The target is a bacterial protein of the alpha/beta hydrolase family. Its site is a mostly helical surface bordered by loops, where hydrophobic side chains lie beside charged ones.

Target sequence: MLAYDMRNFGHSGAANGGVFTVGRYESRDVIGSLNYVRSRADTRDMTIGLFSRCVGCNATMFAMTRRPEAFEGVRCMASPQPLSSGVALQRALERFGLPAHYIDDLNERIRLQTSFTIDEFSPVPWAKSVTIPTFLYQVRDDLYTRPSDIQAMHDNIPATEKELHWIEGTTRRWDGYTYFQREPAQILKWFGRFMA

The starting binder is a nanobody: QVQLQESGGGLVQAGGSLRLSCAASGTPIYAYVMGWYRQAPGKERELVAGIGINGRTKYADSVKSRFTISRDNAKNTVYLQMNSLKPEDTAVYYCAALDFFSGFYEYWGQGTQVTVSS

Numbering runs sequentially along each chain, without an antibody scheme, and residues belong to the binder unless marked as the target's. All structures and binding outcomes here come from computation, not measurement.

## Step 1: G103W

G103, in the CDR3 loop, makes no steady contact with the target. What does G103W do to complex formation?

It is predicted to leave it about the same. The tryptophan lies against target V22, L83 and S85, but this added contact brings no clear benefit. The starting design remains the running best.

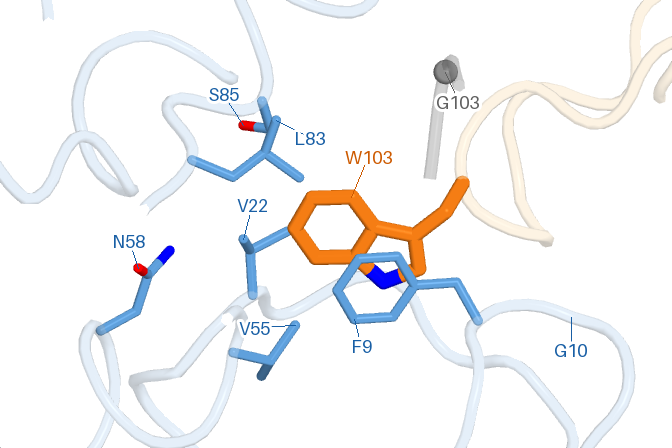
G103W near target V22, L83 and S85, with the old side chain gray, the new one orange and target residues blue. Throughout, dashed lines are the polar contacts of just the one model drawn; some don't hold up in repeat predictions, and the text doesn't count them.

## Step 2: G52A

G52, in CDR2, just grazes target Y102. Relative to the running best, would G52A be expected to raise or lower binding?

Lower it, most likely, and by a lot. The variant cannot be placed reliably on the target. Perhaps the loop needs glycine's small size or backbone freedom here. G52 stays.

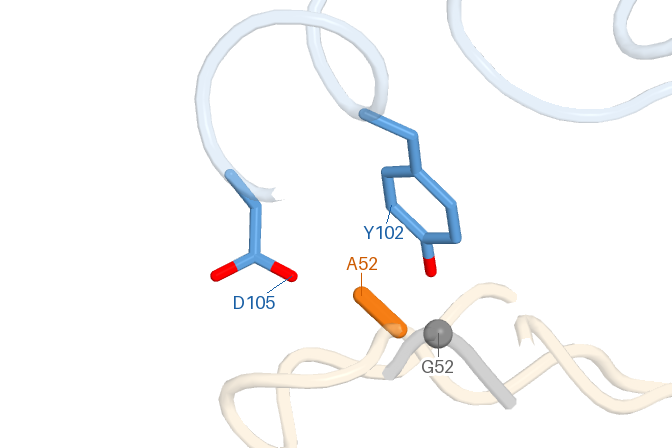
G52A beside target Y102 and D105.

## Step 3: Y30E/L98G

Y30 in CDR1 has a backbone hydrogen bond to target R109, and binder L98 in CDR3 rests on target A92 and F96. If Y30E/L98G is introduced, is binding predicted to drop?

Yes, it is predicted to drop sharply, and no dependable bound arrangement emerges. Losing leucine's hydrophobic cover is a plausible cause, though the two changes are not separated. The pair is discarded.

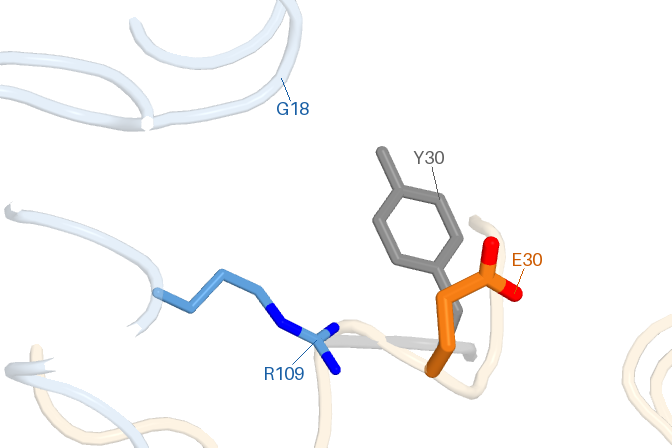
Y30E, overlaid on the earlier design's pose, with target G18 and R109.

## Step 4: F104P

F104, in CDR3, sits against target L83 and A88. Might the F104P variant bind more poorly?

No; it is expected to bind better. The proline meets target Y144, and its ring restricts the backbone, which may hold CDR3 in a suitable shape. This becomes the running best.

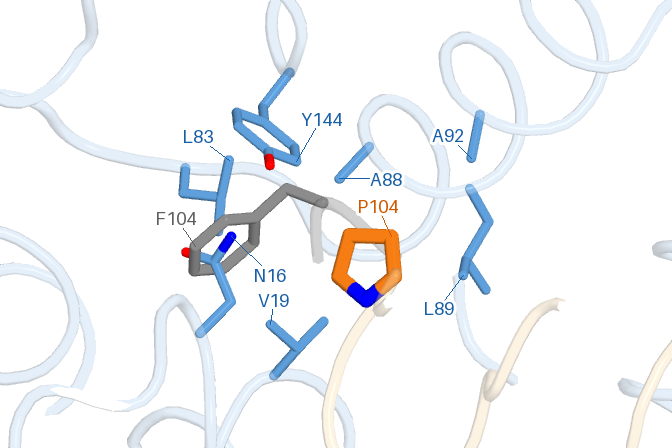
F104P among target L83, A88, L89 and Y144.

## Step 5: L98M

Binder L98 contacts target A92 and F96. Gain, loss or no change from L98M?

Essentially no change is predicted. Methionine touches target F96 and L98, while F101 reaches target Q113 and I53 loses its backbone hydrogen bond to target R109. A flexible hydrophobic side chain seems an adequate substitute, but leucine is retained.

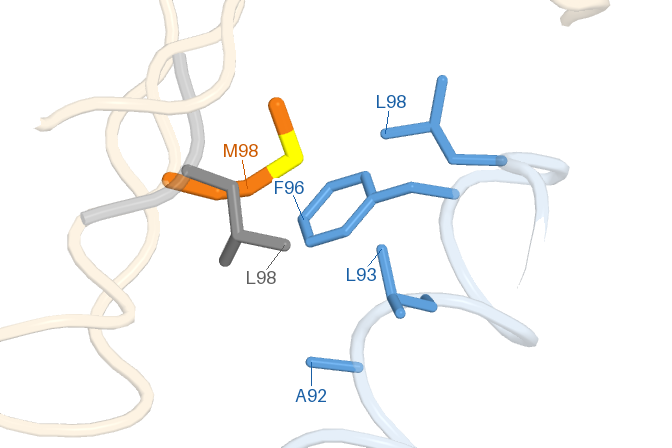
Binder L98M facing target A92, L93, F96 and L98.

## Step 6: G50A/G52D/R56W

In CDR2, G50 and R56 have backbone hydrogen bonds to target Y102, which G52 brushes. R56 also lies against target H101, hydrogen-bonds to it, and forms a salt bridge with target D105. Does G50A/G52D/R56W make the binder stick better?

No, predicted binding is far worse, with no convincing complex. The changes remove the salt bridge's positive partner and put an acid near target D105. Either could hurt, as could crowding, and the set is dropped.

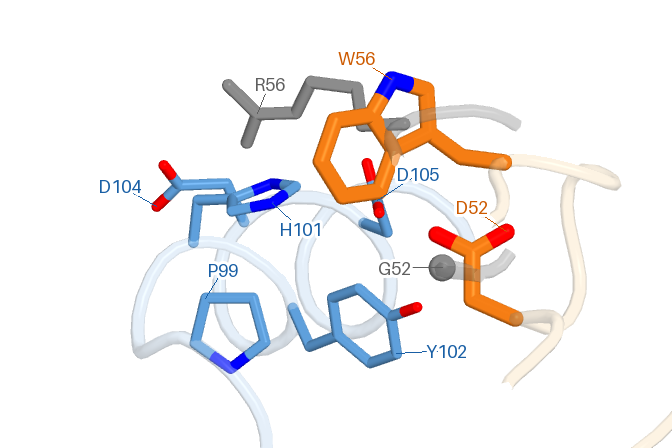
R56W and G52D near target H101, Y102 and D105.

## Step 7: F100L/S102R

In CDR3, F100 nestles against target L89, L93 and L106, while S102 has no steady partner. How does F100L/S102R affect complex formation?

Complex formation is predicted to be favored. L100 keeps the same partners, R102 skims target G18 and F20, and P104 gains contact with target L89. Leucine may fit this aliphatic patch more comfortably, but neither change can be credited alone. Both join the running best.

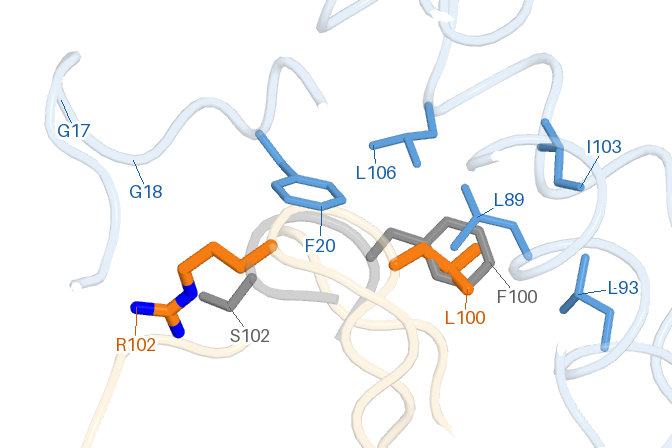
F100L/S102R with target G18, F20, L89, L93 and L106.

## Step 8: I51L

I51, in CDR2, has only glancing contact with target Y102. Would I51L be expected to raise or lower binding?

Lower it, most likely. Leucine is just as peripheral. R56 gains packing with target Y102 and A96 with target F96, but backbone hydrogen bonds disappear between G50 and target Y102 and between R56 and target H101. Isoleucine may help position its neighbors, and it stays.

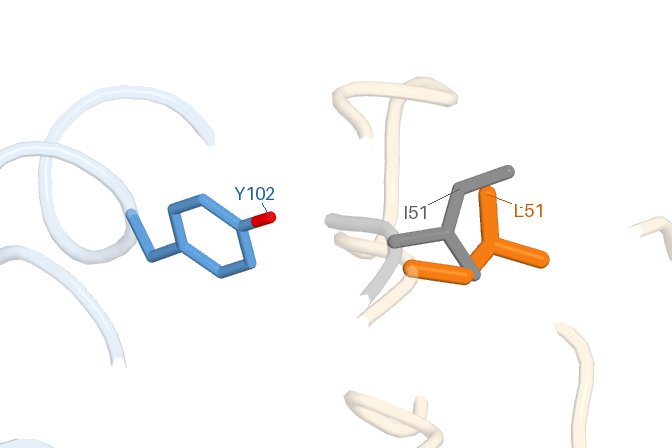
I51L next to target Y102.

## Step 9: N54D

N54, in CDR2, touches and hydrogen-bonds to target D105. Assume N54D is introduced: is binding predicted to drop?

Yes, it is predicted to drop. Aspartate stays against target D105 without the hydrogen bond, and I53 loses its hold on target D105, L106 and R109. Repulsion between the acids probably outweighs new contacts from F101 and P104 to target F20. N54 is kept.

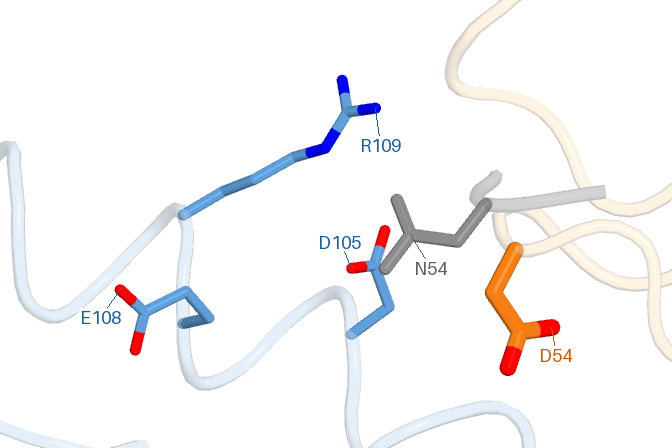
N54D near target D105, E108 and R109.

## Step 10: G50A

G50 hydrogen-bonds through its backbone to target Y102. Might G50A alone bind more poorly?

No; modelled binding is similar. Alanine trades that bond for faint contact with target L98 and Y102. Meanwhile V33 meets target L98, and F101 forms a backbone hydrogen bond with target F20, possibly compensating. G50A by itself therefore seems unlikely to explain step 6. The running best is unchanged.

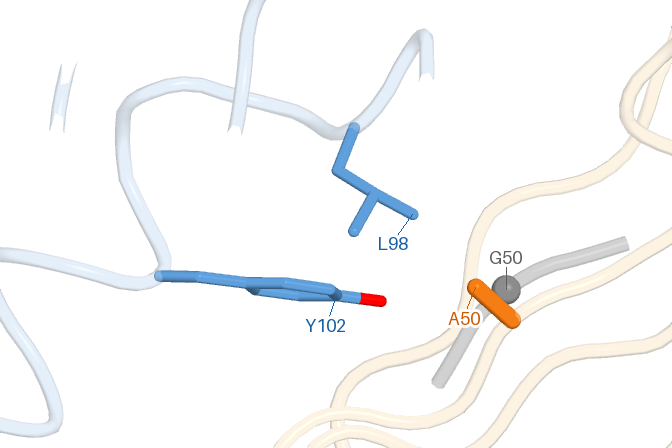
G50A beside target L98 and Y102.

## Step 11: K58V/L100Q/F101L

K58 in CDR2 rests on target P99. In CDR3, L100 covers target L89, L93 and L106, and F101 spans target G18, V19, L106, I110 and Q113. Gain, loss or no change from K58V/L100Q/F101L?

No real change is computed. V58 still meets target P99, Q100 keeps target L89 and L106, L101 touches target L106, and A96 gains target F96. These positions appear fairly tolerant, although opposing effects could cancel. The set is not carried forward.

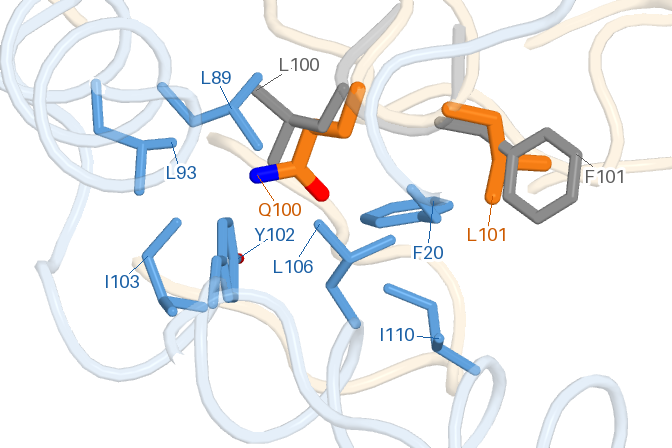
F101L and L100Q with target F20, L89, L93, L106 and I110.

## Step 12: G52Y

G52 remains in marginal contact with target Y102. Does G52Y help the binder stick?

No, it makes predicted binding much worse. Tyrosine presses against target Y102 and D105 and hydrogen-bonds to the former's backbone. R56, A96 and F101 also gain contacts, but V33 and G50 lose theirs with target Y102, as does I53 with target D105. The ring probably disrupts a close fit, so glycine stays.

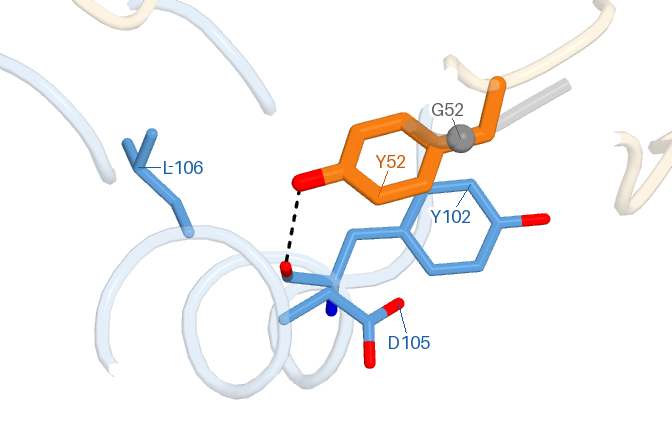
G52Y with target Y102, D105 and L106.

## Step 13: G52A

G52 grazes target Y102 in a design that now carries F100L/S102R/F104P. What does G52A do to complex formation in this setting?

Complex formation is predicted to be disfavored, though less severely than in step 2. Alanine sits against target Y102, to which K58 gains a backbone hydrogen bond, but I53 loses target L106 and R109. Even a methyl group seems enough to shift the loop. The change is rejected.

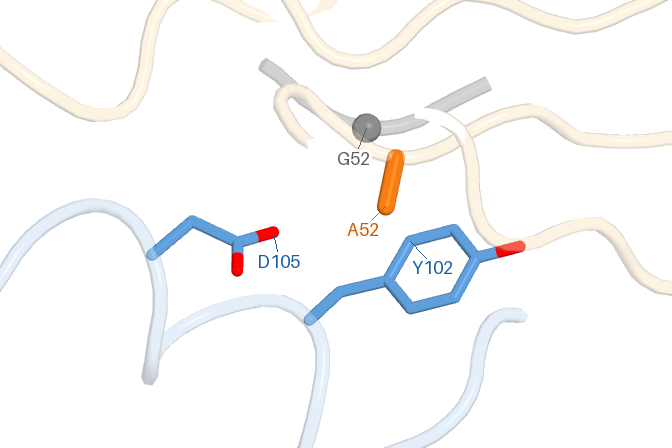
G52A near target Y102 and D105.

## Step 14: I53F/L98I/L100F

I53 in CDR2 lies along target D105, L106 and R109, with a backbone hydrogen bond to the last. Binder L98 covers target A92, L93 and F96, and L100 meets target L89, L93 and L106. Would I53F/L98I/L100F be expected to raise or lower binding?

Lower it, most likely. F53 loses target R109 and I98 retains only target F96, although F100 adds target A92. All remain hydrophobic, suggesting a problem of shape that cannot be assigned to one change. None is kept.

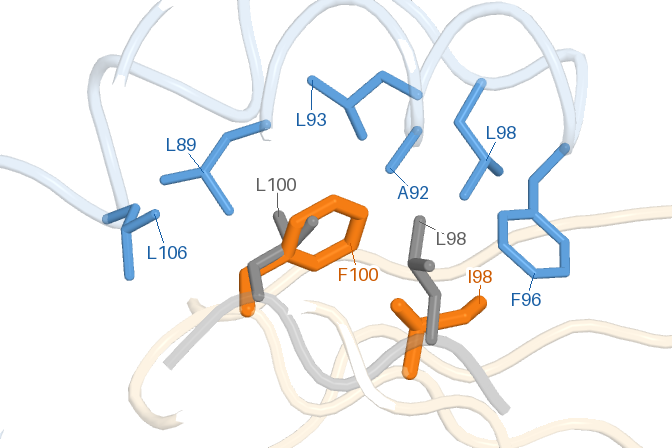
L100F and L98I among target L89, A92, L93, F96 and L106.

## Step 15: Y30E/T57P/F101L

Y30 has its backbone hydrogen bond to target R109, T57 in CDR2 brushes target Y102, and F101 spans target G18, V19, L106, I110 and Q113. With Y30E/T57P/F101L, is binding predicted to drop?

No, it is predicted to rise. E30 only skims target R109, and P57 stays at the edge of target Y102. L101 rests on target V19 and hydrogen-bonds backbone to backbone with target F20. P104 gains target F20 but loses target A88, and I53 loses its hydrogen bond to target R109. Backbone pairing, stiffening by proline or charge attraction could each contribute. All three changes are kept.

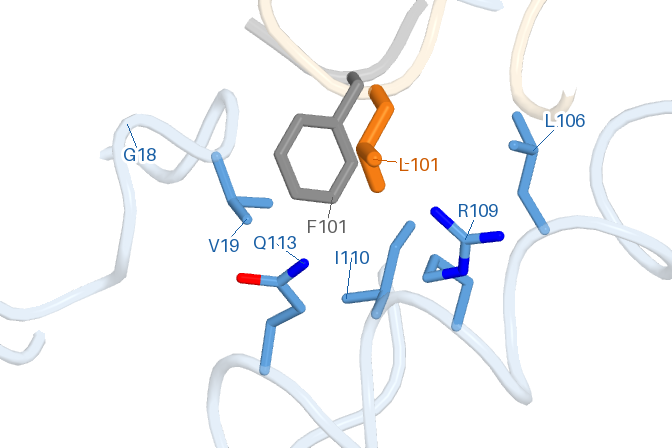
F101L near target G18, V19, L106, I110 and Q113.

## What this target wants

The overall best design carries Y30E/T57P/F100L/F101L/S102R/F104P. It is predicted to bind far better than the start, with moderate confidence in its modelled interface.

Final sequence: QVQLQESGGGLVQAGGSLRLSCAASGTPIEAYVMGWYRQAPGKERELVAGIGINGRPKYADSVKSRFTISRDNAKNTVYLQMNSLKPEDTAVYYCAALDLLRGPYEYWGQGTQVTVSS

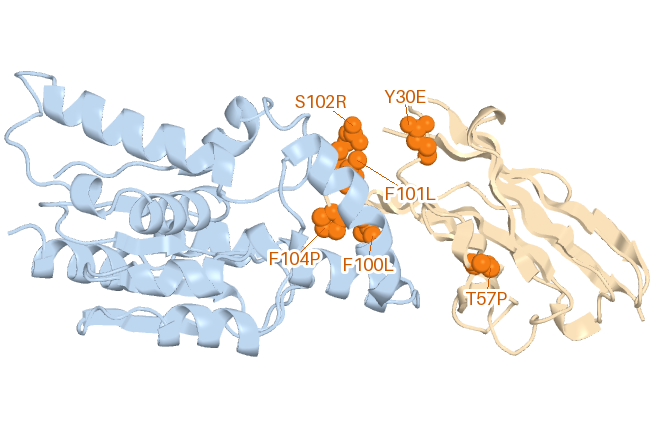
The final complex, with the target pale blue, the binder pale orange and side chains that differ from the start as orange spheres.

The predictions favor hydrophobic cover over the target's nonpolar patches. Binder Y37, L98, E106 and W108 surround target F96, with Y37 also hydrogen-bonding to its backbone, and L47 meets target L98. Leucine or methionine suits binder position 98. L100 covers target L89 and L93, while L101 and P104 reach the target's loops. Proline at 104 is the only gain traced to a single change; the other gains come in groups.

Around target Y102, the predictions favor a close-fitting CDR2: glycine at 52, isoleucines at 51 and 53, neutral asparagine at 54, and a positive R56 engaging target H101 and D105, although I53 and R56 are never changed alone. They argue against any side chain at 52, an acid facing target D105 and, more tentatively, glycine or isoleucine at binder position 98. Added bulk alone brings no predicted gain, even when it makes new contacts.